Our target was a bacterial class D sortase, from a family of enzymes that attach proteins to the cell wall. The site in question was a patch of strands bordered by loops and a helix, with both hydrophobic and polar side chains on offer.

The target sequence, possibly one domain of the protein, was: MEDGSLGVLTVEKLRLSVNVFESPDQMEAMTKGAAHFSSTSAWDGNVGLSAHNINFDGTDGYFKNLYTLTEGDMIRYQTALGERSYTVRSVQEIDASDWSPLGYTDENQLTLITCISGKPEKRLCVQAVG

The starting design was a 73-residue minibinder: SELDRAISAVERIMEYAVMSRALVRIYKGLKEIQARGGGSDPALARELIAELREIIRKYAPYFKNFPEILEFQ

Predicted structure:
Amino acid sequence: MEDGSLGVLTVEKLRLSVNVFESPDQMEAMTKGAAHFSSTSAWDGNVGLSAHNINFDGTDGYFKNLYTLTEGDMIRYQTALGERSYTVRSVQEIDASDWSPLGYTDENQLTLITCISGKPEKRLCVQAVG
Amino acid sequence: SELDRAISAVERIMEYAVMSRALVRIYKGLKEIQARGGGSDPALARELIAELREIIRKYAPYFKNFPEILEFQ
């Protein structure tokens, strides 16, 4: 993309539209928007993204309201390769060391991860299928 | 205590670091030592705190307003 982003993540239920970046340092990419996990698929397969629920300055992060998603909600991801709509399949707490939701899949999947306030060892994980 | 302060620091960092095997391992190790008694394994505590200091030194610019984290630089 012209602005250096990989694409744009849109969640209409949350009134969310955020640019997606990638860096060898996930924290650096998250200063710019949502961040793609470089170990996950870029387009075909399981695409993993993260963003803050609360920014370092105390303001709401892009994924602040991710916890309000439920099965059936729609997420769109647009890149230079096209646009896909993903339907939320699950919203779960996972351990912050549990990388299994970010594993490779043959089918198209979008995995969104953010922190949970007050639960430093847990993460919110939303998985959606395309 | 240094153990208690280290636990508080890693908890704060983990609110912002999204996925990390290292931070989770450090956190769980320090919490286990705390549960057994803070002096129960001083060699492991020193090792885990040293690893935490390396992480803090690397990411210090993100945490300049968090003095409880910066004391471990």

All structures and outcomes here are computed predictions, and real binding may differ.

At the start, a binder loop placed Val18 and Met19 against the target's Ile113. The binder's first helix reached target Pro120 and Phe56, its second lay beside Ser97 and Trp99, and its third met Met27 and Phe56. Each mutant was made from the running best, initially this design, and compared with it.

We begin with Arg21Glu, in the binder's second helix, where arginine rested against the target's Trp99. Predicted binding was reduced. Glutamate touched Trp99 and Ser97, but binder Val18 and Met19 lost contact with target Ile113. Arginine's flat, positive tip may have suited the aromatic ring better than a negative charge.

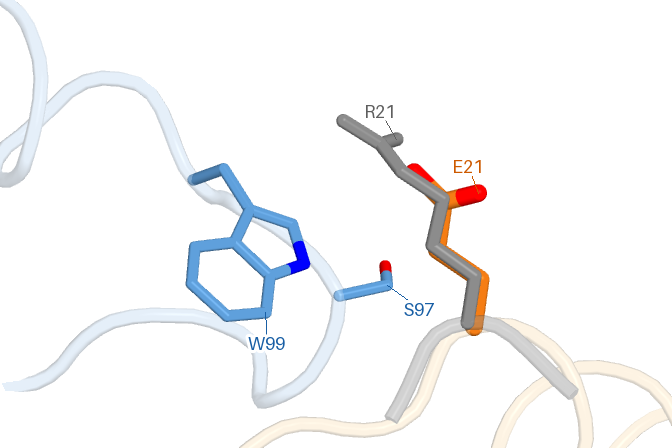
Arg21Glu beside target Ser97 and Trp99, with the old side chain gray, the new one orange and target residues blue. These views use one predicted model apiece and draw its polar contacts as dashes; the text goes by what most predictions agree on, which may be fewer bonds.

The next mutant combined Met19Ile with Arg21Pro. Methionine had nestled among the target's Phe37, Ala96, Asp98, Trp99 and Ile113, with arginine also on Trp99. Predicted affinity fell sharply. The binder could not be placed reliably, though branching in the loop or proline's rigid backbone could plausibly have spoiled the fit.

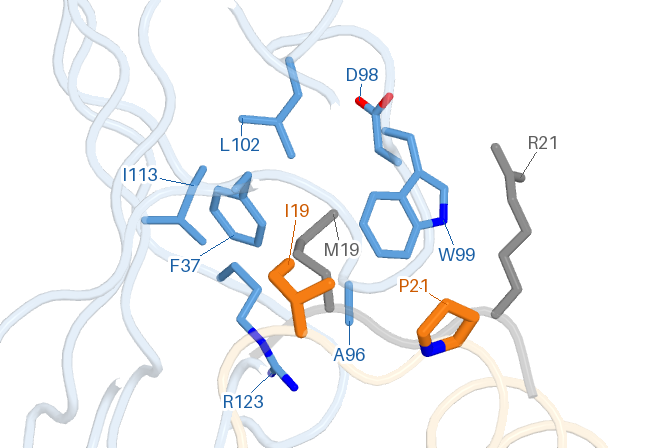
Met19Ile and Arg21Pro, with target Phe37, Trp99 and Ile113.

Met19Ile was then tried alone, changing the same loop contacts while leaving binder Arg21 intact. It was predicted to be severely damaging, again with no dependable placement. This edit was therefore harmful by itself, perhaps because methionine's slender, flexible chain reached where the shorter, branched isoleucine could not.

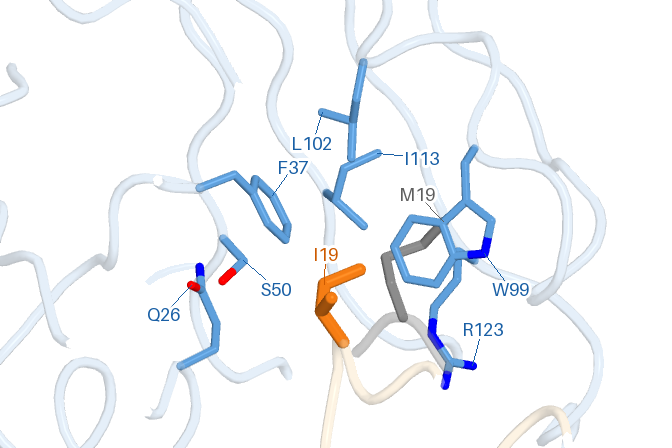
Met19Ile among target Phe37, Trp99, Leu102 and Ile113.

Tyr62Ser removed a ring in the third helix that leaned on target Met27 and Phe56. Predicted binding was essentially unchanged, and the edit was not kept. Serine only grazed target Asp25 and Met27, while binder Arg12 and Glu15 picked up Phe56, a rearrangement that may have offset the missing ring.

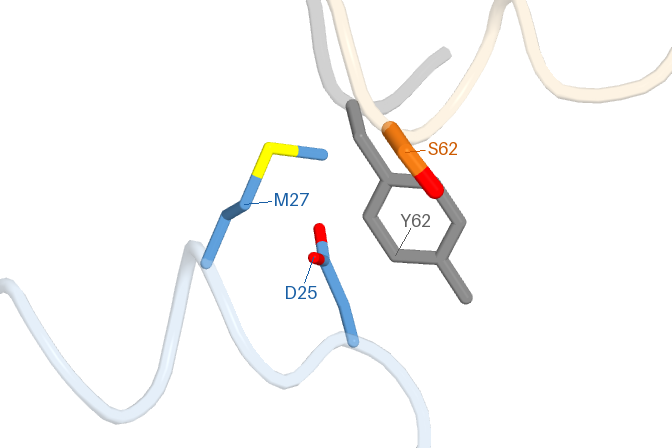
Tyr62Ser near target Asp25 and Met27, with the old binder laid onto the new pose.

Arg21Lys and Phe63Trp altered the binder's contacts with target Trp99 and Phe56, respectively. The pair was predicted to diminish binding. No trustworthy arrangement emerged, so contacts could not say which edit mattered. Preserving a positive charge and an aromatic ring was evidently not enough.

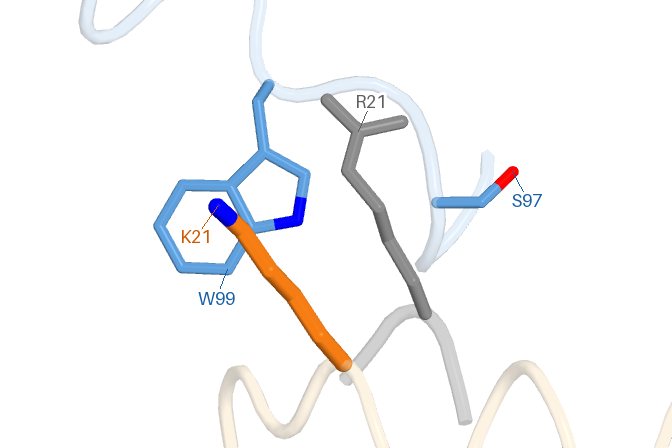
Arg21Lys beside target Ser97 and Trp99.

Back in the binder's loop, Val18Pro replaced a valine touching target Met30, Ser50 and Ile113, with a backbone hydrogen bond to Arg123. Predicted affinity rose, making this the running best. Proline met target Gln26, Met27, Met30 and Phe37, while binder Met19 gained target Ile94 and Arg123. The ring may have held the loop in a shape suited to the site.

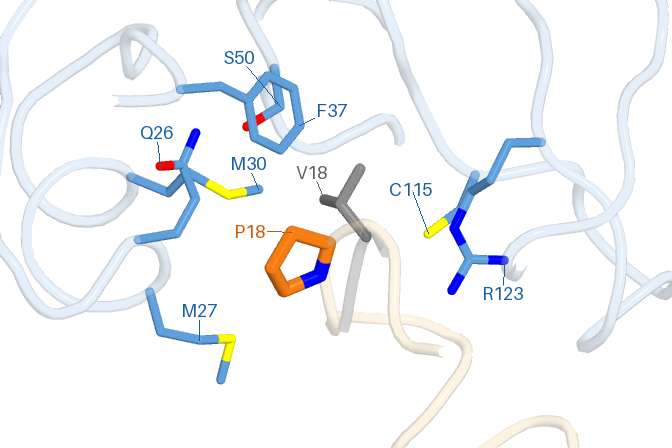
Val18Pro with target Gln26, Met27, Met30 and Phe37.

On that background, Val24Asp put a charge into the second helix, where valine lay against target Ala96 and Ser97. The edit was predicted to be damaging. Aspartate kept only Ser97, and binder Pro18 lost target Phe37. Reduced packing may have outweighed the hydrogen bonds gained elsewhere, at least in this design.

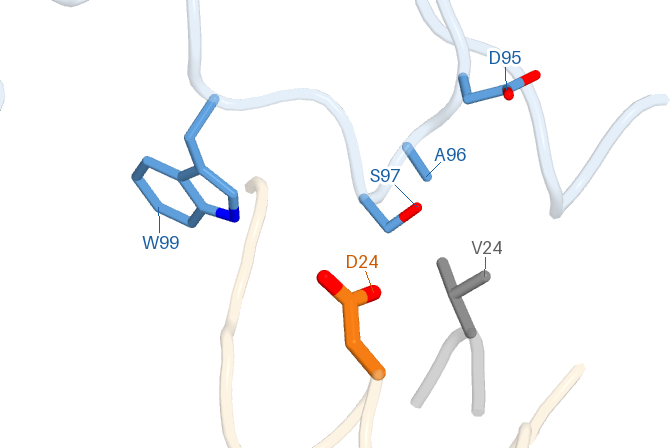
Val24Asp near target Asp95, Ala96 and Ser97.

Val24Ile came with Lys28Pro, changing both that valine and a binder lysine that formed a salt bridge with target Asp95. Predicted binding was greatly reduced, and the binder's position became uncertain. Proline could have disrupted the helix as well as removing the charge, although its effect was not isolated.

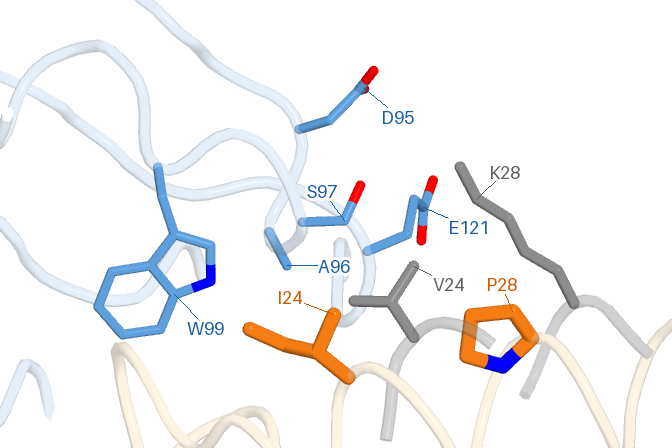
Val24Ile and Lys28Pro, with target Asp95, Ala96 and Ser97.

Tyr16Phe and Ala17Phe sat where the first helix entered the loop. Tyrosine touched target Asn55 and Phe56, and the two residues made backbone hydrogen bonds to target His52 and Arg123, respectively. Together the edits were predicted to boost binding, and both joined the running best. Those bonds survived, Phe16 stayed on Phe56, and Phe17 reached target Met27. Added hydrophobic contact, loss of the hydroxyl, or both may have helped.

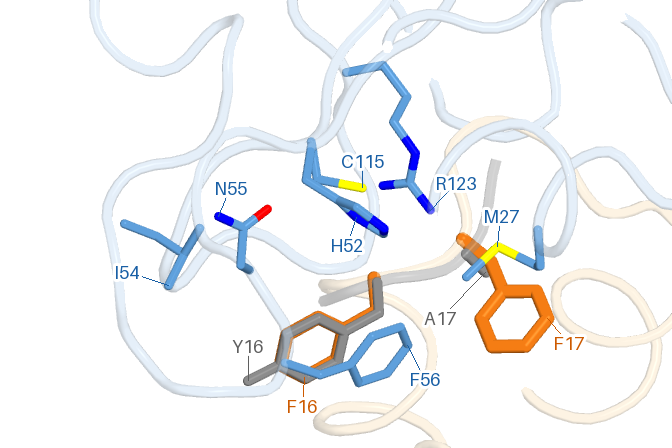
Tyr16Phe and Ala17Phe among target Met27, His52, Phe56 and Arg123.

Val24Asp returned alongside Asn65Gln. Valine still touched target Ala96 and Ser97, while the loop asparagine only brushed target Phe56 and Asp57. The pair was predicted to be tolerated, with no clear gain, and was left behind. Aspartate again held only Ser97; the longer glutamine reached Asp57, possibly compensating.

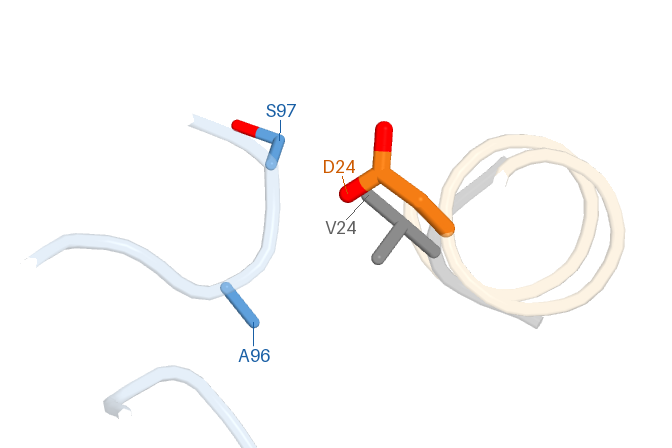
Val24Asp beside target Ala96 and Ser97.

Phe16Tyr with Arg21Ile restored the hydroxyl near target His52 and Phe56 and replaced the arginine on target Trp99. Predicted affinity dropped steeply. Tyrosine touched both neighbors but lacked the backbone bond to His52, while isoleucine met Ser97 and Trp99. Losing that bond or arginine's charged tip could have contributed.

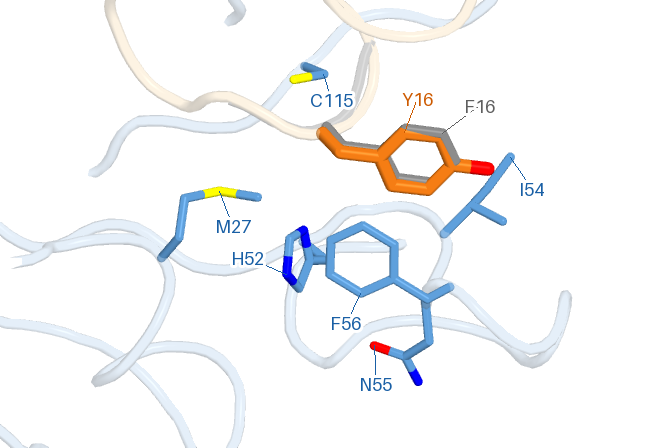
Phe16Tyr with target His52, Asn55 and Phe56.

Another mutant paired Glu15Asp with Met19Ile. Glutamate, in the first helix, touched target Ser117 and hydrogen-bonded to the Gly118 backbone; methionine contacted target Phe37, Trp99 and Ile113. This was predicted to diminish binding greatly. Aspartate made only glancing contacts, and isoleucine lost Phe37. Both replacements probably lacked reach.

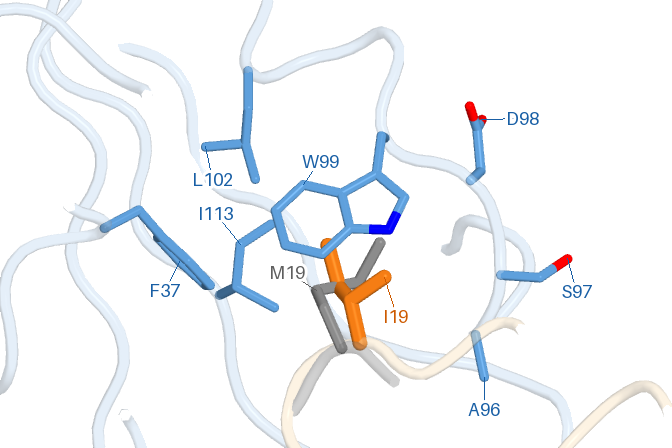
Met19Ile among target Phe37, Ser97, Trp99 and Ile113.

Next came Val24Asp with Phe66Val, changing the valine on target Ala96 and Ser97 and a loop phenylalanine on target Phe56. Predicted binding improved, and both edits were carried forward. Asp24 kept Ser97 and Val66 kept Phe56, while binder Phe16, Met19 and Asn65 gained target Asn55, Leu102 and Asp57, respectively. A smaller residue at 66 may have let the binder settle, but that edit was never tested alone.

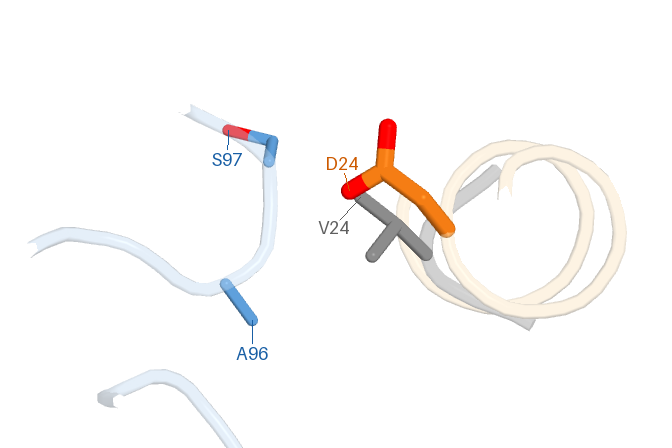
Val24Asp with target Ala96 and Ser97.

Glu15Trp and Phe63Tyr enlarged two binder residues: the glutamate that bonded to target Gly118 and touched Pro120, and a phenylalanine against target Phe56. The combination was predicted to be highly damaging. Tryptophan lay against target Ser117 and Gly118 without the hydrogen bond, while tyrosine retained Phe56. The missing bond offered one explanation, though the added hydroxyl might also have been costly.

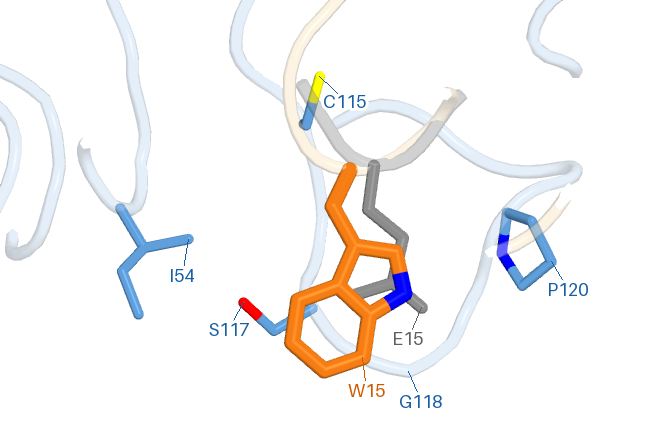
Glu15Trp near target Ser117, Gly118 and Pro120.

Glu11Asp and Tyr62Thr shortened a first-helix residue on target Pro120 and a third-helix residue spanning target Met27, Thr31 and Phe56. There was a large fall in predicted affinity. Aspartate still reached Pro120, but threonine kept only Phe56. Lost coverage may have mattered here, yet serine at 62 had been tolerated earlier, so the cause remained unclear.

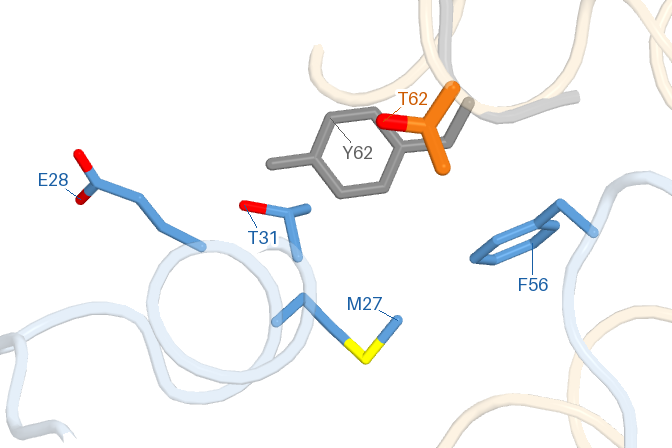
Tyr62Thr with target Met27, Thr31 and Phe56.

Arg21Phe offered an aromatic ring where arginine lay on target Trp99. Predicted binding was much reduced. Phenylalanine scarcely reached Trp99, binder Tyr27 lost its hold on target Glu121, and binder Asp24 came close to the like-charged target Asp95. Arginine's length and charge seemed to help position the whole second helix.

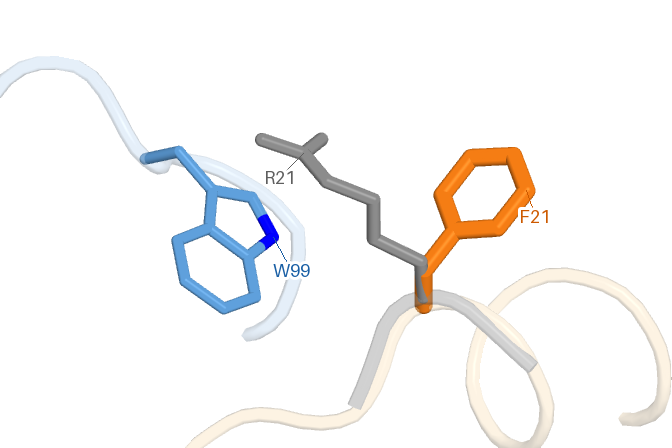
Arg21Phe beside target Trp99.

Glu15Asp and Phe16Trp changed neighbors in the first helix, one engaging target Gly118 and Pro120, the other target His52, Asn55 and Phe56. They were predicted to diminish binding substantially. Tryptophan kept the His52 bond and added one to the Asn55 backbone, but aspartate lost the Gly118 bond. The shorter acid may have fallen short, although tryptophan's bulk could not be ruled out.

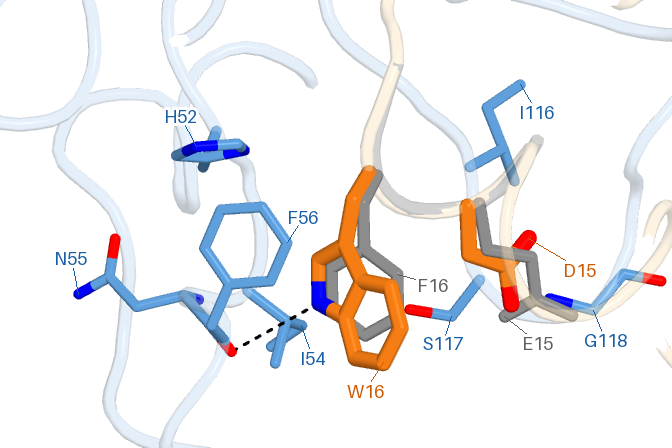
Phe16Trp and Glu15Asp, with target His52, Asn55, Phe56 and Gly118.

In the second helix, Asp24Leu and Tyr27Ser replaced an aspartate touching target Ser97 and a tyrosine that lay against and hydrogen-bonded to target Glu121. Predicted affinity fell. Leucine added target Ala96, but serine hardly met Glu121, and binder Lys28 lost its bond to Ser97. A new salt bridge from binder Lys31 to Glu121 apparently did not make up the difference.

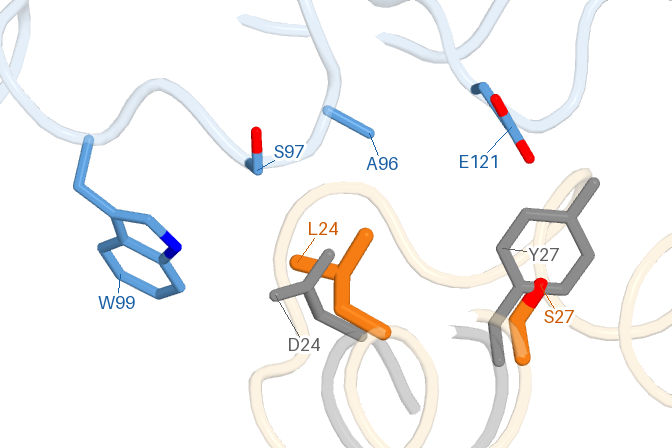
Asp24Leu and Tyr27Ser near target Ala96, Ser97 and Glu121.

Phe16Leu and Val66Ile changed two binder residues on target Phe56, the first of which also contacted target His52 and Asn55. Predicted binding was reduced. Leucine kept Phe56 and the His52 bond but lost Asn55, isoleucine only skimmed Phe56, and binder Asn65 left target Asp57. Shape seemed to matter here beyond hydrophobicity alone.

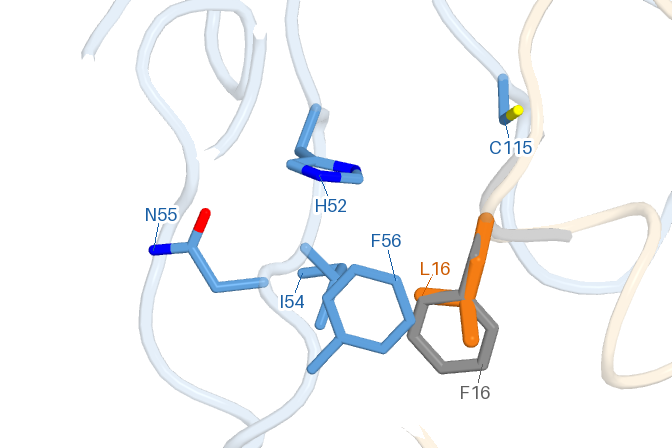
Phe16Leu with target His52, Asn55 and Phe56.

The best design overall therefore carried Tyr16Phe, Ala17Phe, Val18Pro, Val24Asp and Phe66Val. Its predicted binding was greatly improved over the start, and its interface was modelled with confidence.

Its sequence was: SELDRAISAVERIMEFFPMSRALDRIYKGLKEIQARGGGSDPALARELIAELREIIRKYAPYFKNVPEILEFQ

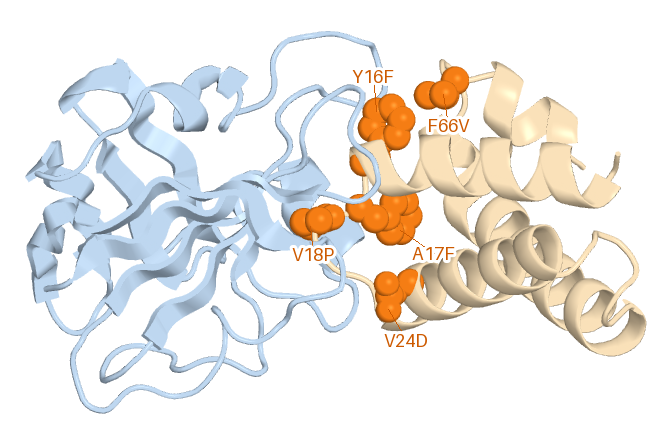
The final complex, with the target pale blue, the binder pale orange and side chains that differ from the start as orange spheres.

So what did this target want from a binder? The predictions favored a central stretch whose backbone bonded to target His52 and Arg123, with phenylalanines at binder positions 16 and 17, a rigid proline at 18, and a flexible methionine at 19 reaching target Phe37, Trp99, Leu102 and Ile113. They favored arginine at 21 against target Trp99. On the evidence of paired edits, they also favored hydrogen-bonding side chains with enough reach: glutamate at 15 for target Gly118, and tyrosine at 27 for target Glu121.

Around target Phe56, the preferred design kept rings at binder positions 62 and 63 and took a small valine at 66, together with an aspartate at 24 that had been unfavorable alone. The predictions argued most clearly against isoleucine at 19 and against replacing Arg21. More tentatively, they discouraged shortening or enlarging Glu15 and putting proline into the second helix.